# Mutating a Minibinder Against a Protein Tyrosine Phosphatase

The target, a protein tyrosine phosphatase sequence from Roseibacillus persicicus: MVLAPFFLVSCAQTPALPPSLRPAKWAQPVRLAGVPNLYQVSPELYRSAQPTAEGMAALEEKGVRTVINLRAFSDDEEEVSGTTLKTERIPILTWSPDGEDDDRFLHLLENSPKPILVHCKHGSDRTGAMCAVYRIEKQGWSADEAVGEMTSGGYGFHRIWRHLPGWVREGRKGEE

The starting binder, a minibinder of 72 residues: WYLDRFLYFLRYFSAYRRRKRRDDEDDDEDDEEAARELRRFVRYILEYRDGDRDPFDDDELRYLRRMLRRLQ

Modelled complex:
């Protein structure tokens, strides 16, 4: 038996909860051309995959003021050209988030013009981890529910990144 | 198990250049064996990528490929 098929299953996305079981307080989908995988997390925060240039213009028109990019080696300079969006970066390698990345994210959420969009490439893994941090630290969710939203909310969390739930939980110990 | 080893080595070798500069004399055959195993996992993923099973950002993947070439 070839090991390849079993390893590839580990790379797959986690399945979403059925709509009937999905809590209403979890982030809600928003359709906006050029902004894949877009959800509204709260009145002040949106999450998505990488917006296109057209998507950045549409975000500005929708009233978004700040874009936080979590990608390790890619910025948004080309995509935001021609907009007044404020851009911020927290470069994260998906397999190795820094112990201070959550503090950087929370600082930007506190001090940047709102509403804010946070994104990475897929809007699933790094973005999901930061949104889980937001749920815990700003909205008082349990770590279990925040991680549940991250992995089962239908955003495309990839199973291979098994360290991210722990990273979300571990950062909370140091904050108390 | 296979995933835990994959992630461990991926993180270990992402910091590899800094570890080598420490001139650690215990830098040994374990690093070369771990790098070989990591290259095998990454090649496997790259050969079977598709939309649902593509966990990598392209920029991260470019970085990883460059790092792994240095470890040969």
């Amino acid at each position: 038996m070839v090991l390849a098929p079993f390893f590839l299953v580990s790379c797959a996305q986690t399945p979403a909860l059925p709509p009937s079981l999905r809590p209403a307080k979890w982030a809600q989908p928003v359709r906006l051309a050029g902004v894949p995988n877009l959800y509204q997390v709260s009145p002040e925060l949106y999450r998505s995959a990488q917006p296109t240039a057209e998507g950045m213009a549409a975000l500005e028109e929708k009233g978004v003021r700040t874009v936080i990019n979590l990608r390790a080696f890619s910025d948004d300079e080309e995509e935001v050209s021609g907009t007044t969006l404020k851009t911020e970066r927290i470069p994260i390698l998906t397999w190795s988030p820094d112990g201070e990345d959550d503090d950087r994210f929370l600082h930007l959420l506190e001090n940047s013009p709102k509403p804010i969009l946070v994104h990475c490439k897929h809007g699933s893994d790094r973005t999901g981890a930061m949104c889980a941090v937001y749920r815990i630290e700003k909205q008082g969710w349990s770590a279990d529910e925040a991680v549940g939203e991250m992995t089962s909310g239908g955003y495309g969390f990839h199973r291979i990144w098994r360290h991210l739930p722990g990273w979300v939980r571990e950062g909370r110990k140091g904050e108390e | 198990w296979y995933l835990d080893r994959f992630l461990y080595f991926l993180r270990y070798f992402s910091a590899y250049r800094r570890r080598k500069r420490r001139d650690d004399e215990d830098d040994d055959e374990d690093d070369e064996e771990a790098a070989r195993e990591l290259r095998r996992f990454v090649r496997y993923i790259l050969e079977y990528r598709d939309g649902d099973r593509d966990p990598f950002d392209d920029d991260e993947l470019r970085y990883l490929r460059r790092m792994l070439r240095r470890l040969q």

The site on the target offers aromatic side chains (Phe73, Trp95 and Trp161), a basic cluster (Arg71, Lys121 and Arg126) and a hydrophobic stretch near the N-terminus. The binder's first helix lies along target Trp95 and residues 160 to 163, its second helix meets the N-terminal stretch, and its acidic residues 57 to 60 face the basic cluster and neighbouring loops.

All structures, and all judgments of whether binding rises, falls or holds, are computed rather than measured. Each variant is made by mutating the incumbent, the best binder so far, and its mutations are carried forward only if it improves on that design.

## The acidic stretch and the flanking helices

Introducing Asp57Glu into the binder lowers its predicted affinity for the target. Glutamate keeps the salt bridges to target Arg71 and Arg126, but binder Asp58 loses its bridge to target Lys121, and binder Pro55 and Asp59 each lose a hydrogen bond. The longer side chain may preserve its own pairing by displacing its neighbours in this setting.

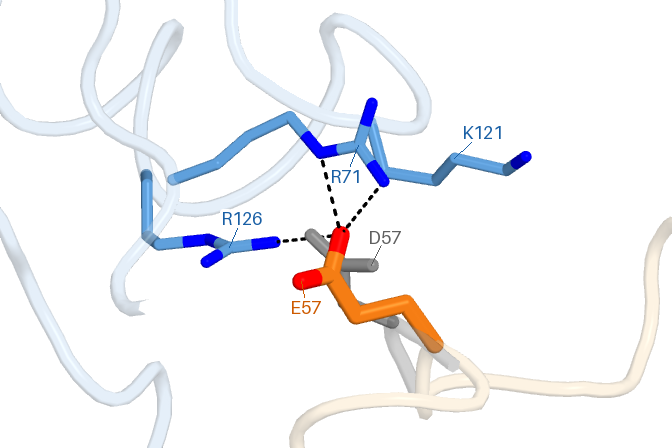
Asp57Glu beside target Arg71, Lys121 and Arg126, with the old side chain gray, the new one orange and target residues blue. These views use one predicted model apiece and draw its polar contacts as dashes; the text follows the consensus of the predictions, so the two can differ.

With Tyr44Arg/Tyr48Lys, predicted binding is about level with the incumbent. Binder Tyr44 packs against target Ala4, Phe7 and Leu8 and hydrogen-bonds to the Ala4 backbone, whereas arginine finds no stable partner. Lys48 still reaches target Leu8. This aromatic packing on the N-terminal stretch appears dispensable.

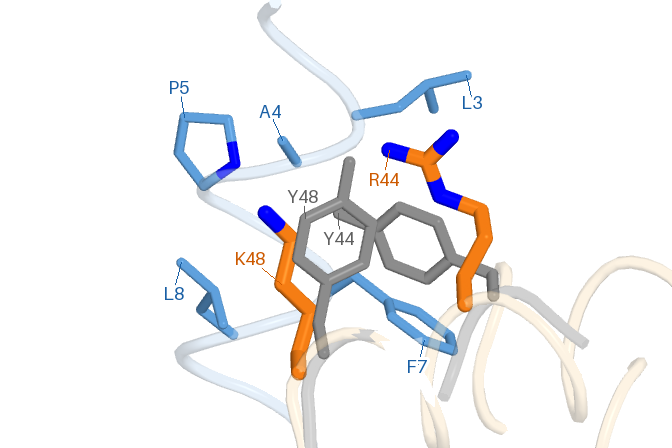
Tyr44Arg/Tyr48Lys with target Leu3, Ala4, Pro5, Phe7 and Leu8.

Introducing Ser14Trp/Phe56Ile is expected to leave binding intact. Position 14 exchanges a hydrogen bond to target Trp95 for packing against it, while the smaller Ile56 only grazes target Trp95 and Trp161. Binder Leu64 also settles against Trp95, so new packing may offset the losses.

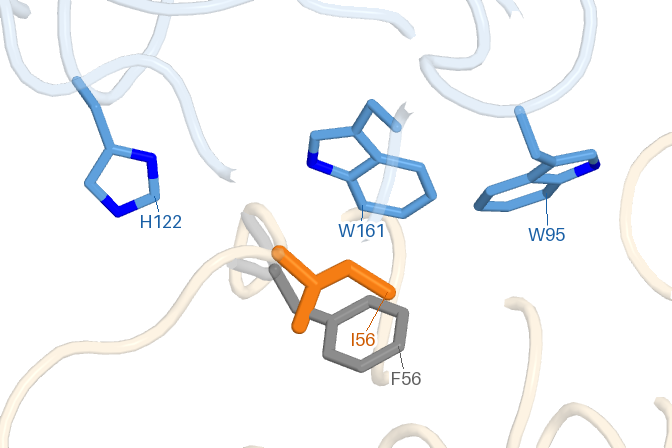
Phe56Ile with target Trp95, His122 and Trp161.

In the Tyr44Phe/Asp59Phe variant, the modelled interaction is weakened. Binder Asp59 hydrogen-bonds to the backbone of target Phe73 and Ser74 and to the Ser74 side chain; phenylalanine can only rest against this loop. Phe44 loses its hydrogen bond too, but the earlier tolerance of arginine there makes position 59 the likelier cause.

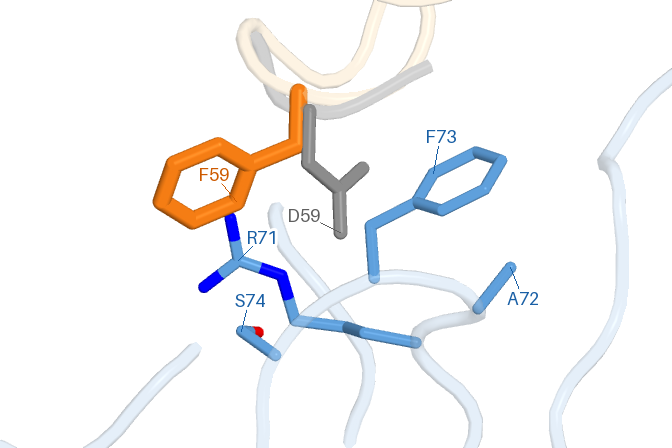
Asp59Phe with target Arg71, Ala72, Phe73 and Ser74.

## The first helix and the loop beside it

According to the structural model, Leu7Ile leaves binding essentially unaffected. Isoleucine, equally hydrophobic but branched closer to the backbone, retains the packing on target Trp161 and His163 and gives up that on Arg162.

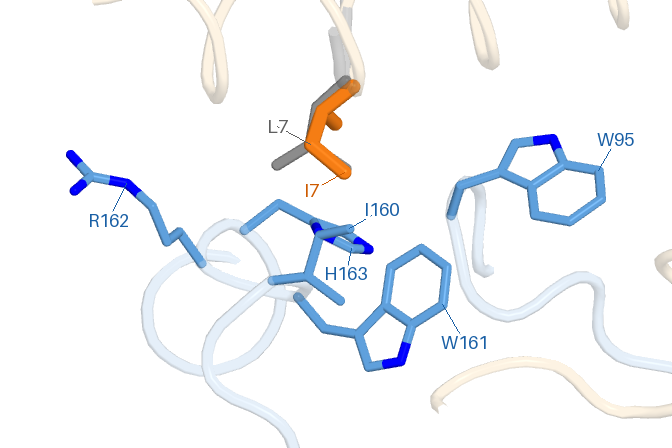
Leu7Ile with target Trp95, Ile160, Trp161, Arg162 and His163.

Predicted affinity following Ser14Ile/Asp57Leu turns out far lower, and no reliable bound arrangement emerges. Isoleucine cannot make the serine's hydrogen bond to target Trp95, and leucine cannot pair with target Arg71 and Arg126. Since position 14 has already accepted tryptophan, the lost charge is the stronger suspect, although neither mutation is isolated.

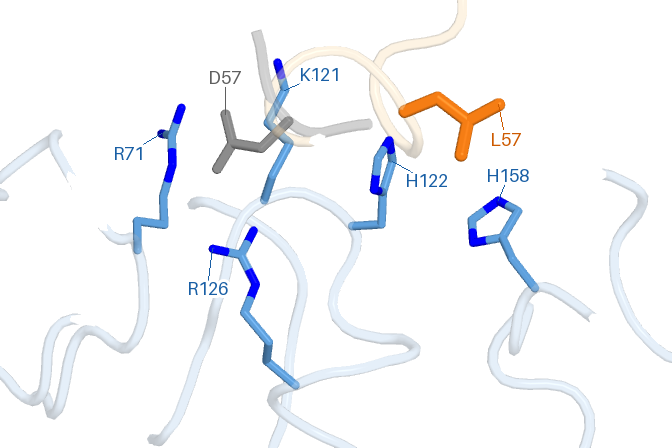
Asp57Leu, with the variant laid onto the earlier design's pose, beside target Arg71, Lys121, His122, Arg126 and His158.

Introducing Asp52Glu/Phe56Leu into the binder roughly preserves its predicted affinity. Position 52 goes from marginal contact to none that persists. Leu56 packs against target Trp95 and Trp161 as phenylalanine does, suggesting that an aliphatic side chain can serve in place of the ring.

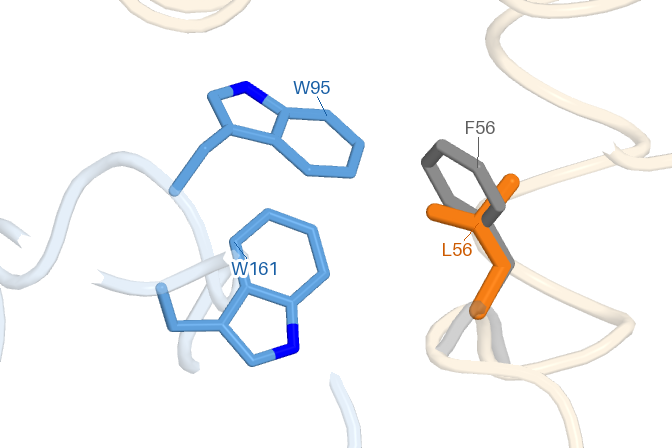
Phe56Leu with target Trp95 and Trp161.

For Arg11Asn/Leu64Ile, computed binding is flat against the incumbent. Binder Arg11 lies against target Trp95 and Ser96, whereas the shorter asparagine hydrogen-bonds to the Trp95 backbone and to Ser96. Ile64 makes fuller contact with Trp95 than leucine does. These additions bring no clear benefit, a reminder that a new contact need not be a net gain.

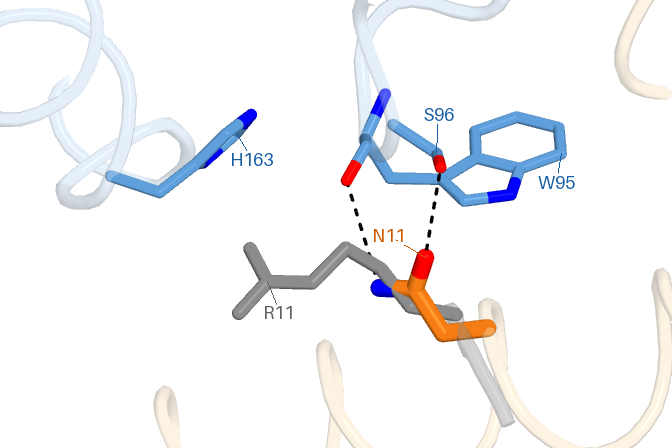
Arg11Asn with target Trp95, Ser96 and His163.

Introducing Arg11Ala is predicted to leave binding much as it is. Alanine scarcely reaches target Trp95 and Ser96, so the arginine's charge and packing seem to contribute little overall.

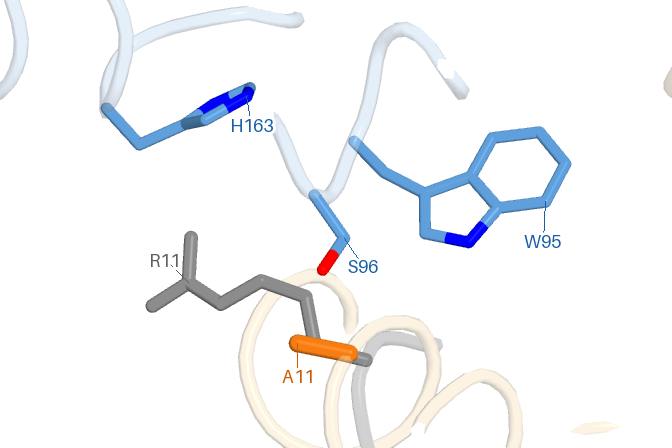
Arg11Ala with target Trp95, Ser96 and His163.

## Aspartates across the binding face

In the Asp4Leu/Asp59Ala variant, the predicted interaction is weaker. Leu4 forfeits the salt bridge to target Arg162. Ala59 still touches target Phe73 but has no carboxylate to accept hydrogen bonds from that loop. Either loss could account for the decline.

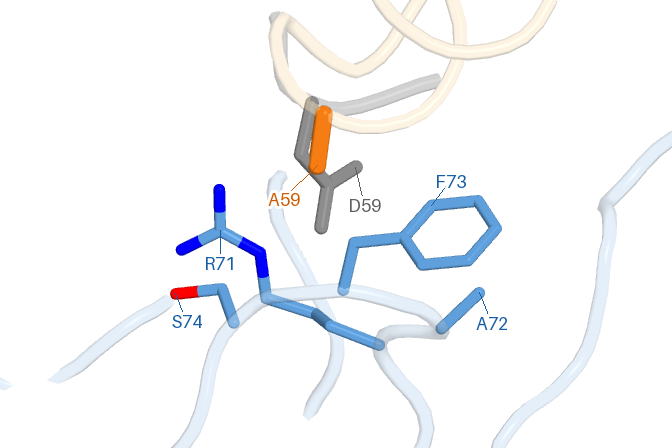
Asp59Ala with target Arg71, Ala72, Phe73 and Ser74.

The structural model indicates that Asp4Gln/Asp59Ile sharply decreases binding, leaving the binder without a dependable placement. The same carboxylates are removed, those facing target Arg162 and the Phe73–Ser74 loop. Every variant lacking binder Asp59 has now fared worse, which suggests that its hydrogen bonds matter, though a second mutation has always been present.

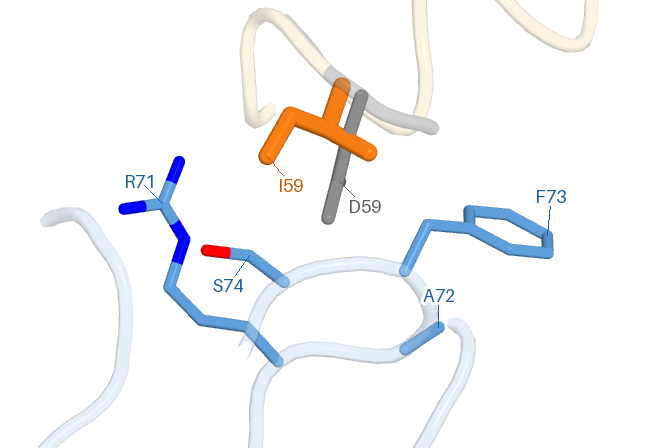
Asp59Ile with target Arg71, Ala72, Phe73 and Ser74.

Computed affinity following Leu10Phe/Asp52Gln is about unchanged. Phe10 loses the leucine's packing on target Trp95, but binder Phe6 and Leu7 now touch that ring and may compensate. Gln52 packs against target Phe7, where the aspartate only brushed target Cys11, Gln13 and His158.

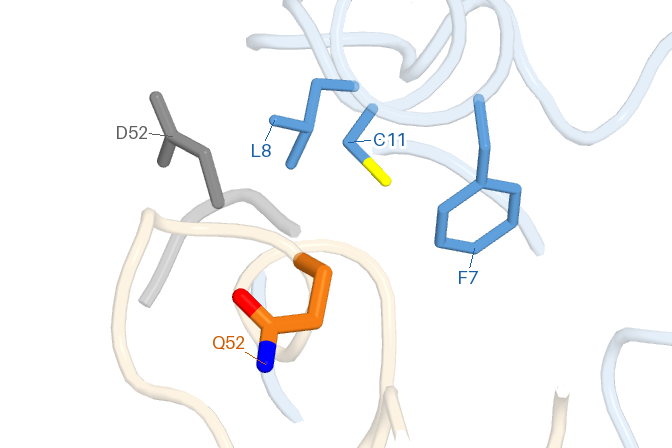
Asp52Gln, with the old binder laid onto the new pose, beside target Phe7, Leu8 and Cys11.

## Around target Trp161 and the basic cluster

Introducing Leu7Arg into the binder keeps its predicted affinity about the same. Arginine retains contact with target His163 but leaves Trp161 and Arg162. Tolerance of a charged side chain suggests that position 7 is not a tightly enclosed hydrophobic anchor.

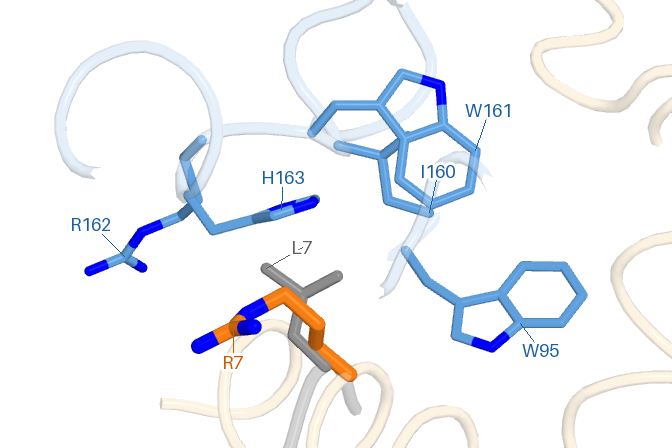
Leu7Arg with target Trp95, Ile160, Trp161, Arg162 and His163.

With Leu7Thr/Phe41Trp, modelled binding stays level with the incumbent. The small, polar Thr7 only skims target Ile160 and His163. On the second helix, Trp41 keeps the phenylalanine's contact with target Phe7 and extends to target Leu3. Either both changes matter little or they cancel.

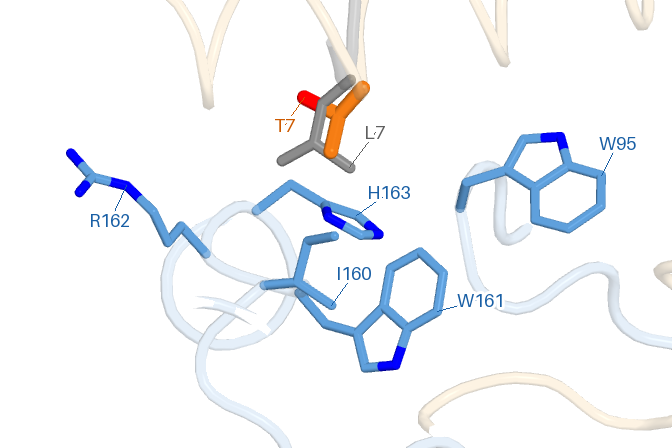
Leu7Thr with target Trp95, Ile160, Trp161, Arg162 and His163.

Introducing Asp52Arg is expected to leave binding intact. The residue gains a backbone-to-backbone hydrogen bond with target Gln13, which makes no direct use of its side chain. Tolerance of this charge reversal fits a peripheral position.

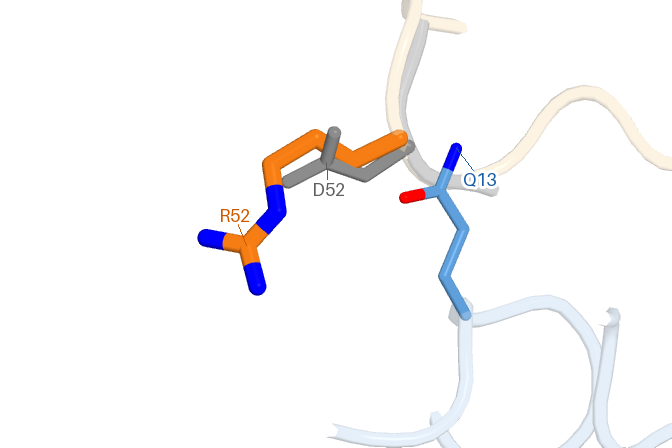
Asp52Arg with target Gln13.

In the Leu7Ile/Arg11Gln variant, the predicted interaction is strengthened, and this design becomes the incumbent. Ile7 again packs on target Trp161 and His163. Gln11 keeps the arginine's packing on target Trp95 and adds a hydrogen bond to its backbone, while binder Asp54 gains a backbone hydrogen bond to target His158.

Leu7Ile alone was neutral, which points to glutamine or to the combination. Asn11 also bonded to the Trp95 backbone without a gain, so the advantage may lie in bonding and packing at once.

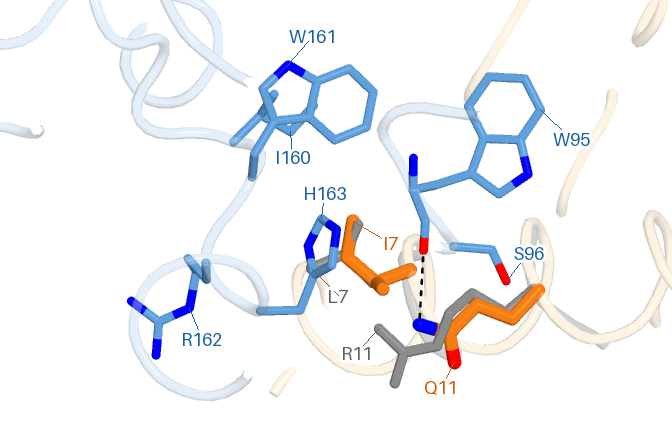
Leu7Ile/Arg11Gln with target Trp95, Ser96, Ile160, Trp161, Arg162 and His163.

According to the structural model, Pro55Ala increases binding further, and it joins Ile7 and Gln11 in the incumbent. Alanine still packs on target His158 and Trp161 but lacks the proline's contacts with Cys11 and Ile160 and its backbone hydrogen bond to Trp161. Binder Asp52 now meets target Ile160, and binder Gln11 reaches target Ser96. The contacts do not readily explain the gain; removing the proline ring may let this short helix settle more favorably.

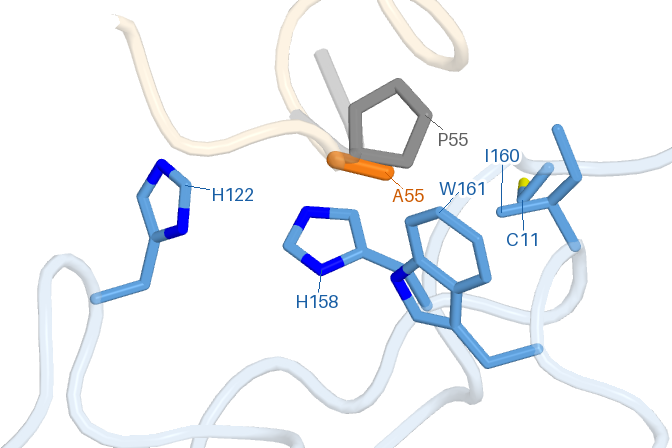
Pro55Ala with target Cys11, His122, His158, Ile160 and Trp161.

Predicted affinity following Glu47Asp/Asp57Glu turns out about the same, so neither mutation is kept. Position 47 has no lasting target contact in either form. Glu57 preserves the salt bridges to target Arg71 and Arg126, while binder Asp58 loses its bridges to target Arg71 and Lys121. Asp57Glu was unfavorable in the starting design, so its cost appears to depend on the surrounding sequence.

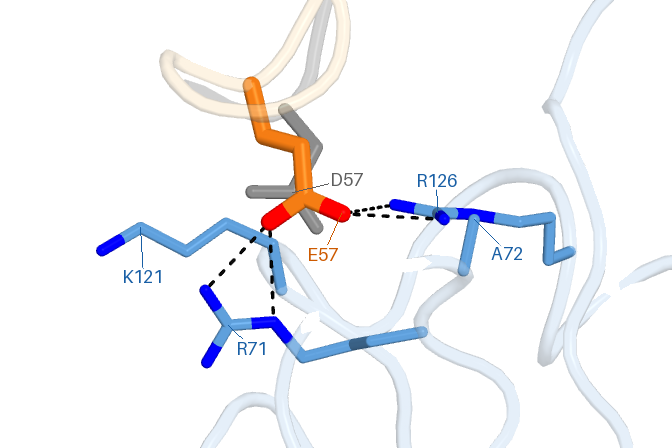
Asp57Glu with target Arg71, Ala72, Lys121 and Arg126.

## What the target wants from a binder

The best design carries Leu7Ile/Arg11Gln/Pro55Ala. Its interface is modelled with confidence, and it is predicted to bind far better than the starting design.

Its sequence: WYLDRFIYFLQYFSAYRRRKRRDDEDDDEDDEEAARELRRFVRYILEYRDGDRDAFDDDELRYLRRMLRRLQ

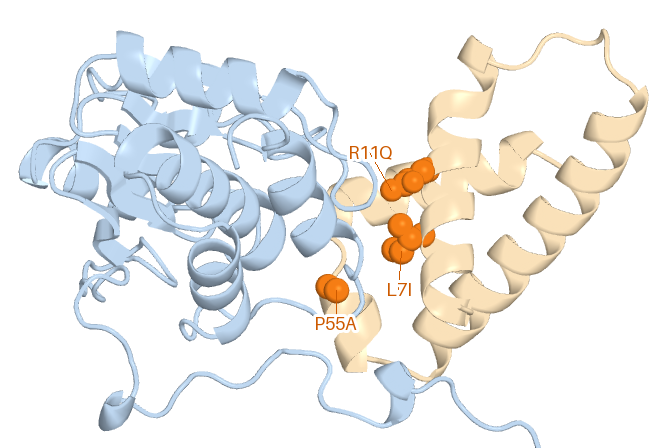
The whole final complex, with the target pale blue, the binder pale orange and the side chains that differ from the start as orange spheres.

The predictions favor an acidic core at binder positions 57 to 60. Asp57 pairs with target Arg71 and Arg126, Asp58 with Arg71 and Lys121, and Asp59 hydrogen-bonds to the Phe73–Ser74 loop. Binder Glu60 engages target Thr94 and Arg126, although it was never varied. At the other end of the site, binder Asp4 pairs with target Arg162 and is prudent to keep, though it was only ever changed together with Asp59.

Around target Trp95 and Trp161, the predictions favor glutamine at binder position 11 together with isoleucine at 7, alanine in place of proline at 55, and a hydrophobic side chain such as phenylalanine or leucine at 56. Binder Leu10, Ser14 and the untested Tyr63 complete the contacts with Trp95. Binder positions 7 and 52 accept varied chemistry, and the second helix's contacts with the target's N-terminal stretch appear to matter little.

The predictions chiefly disfavor hydrophobic replacements for binder Asp57 and Asp59, with the caveat that these always came paired with another mutation. Even glutamate at 57 is at best neutral, so short carboxylates are the preferred side chains at both positions.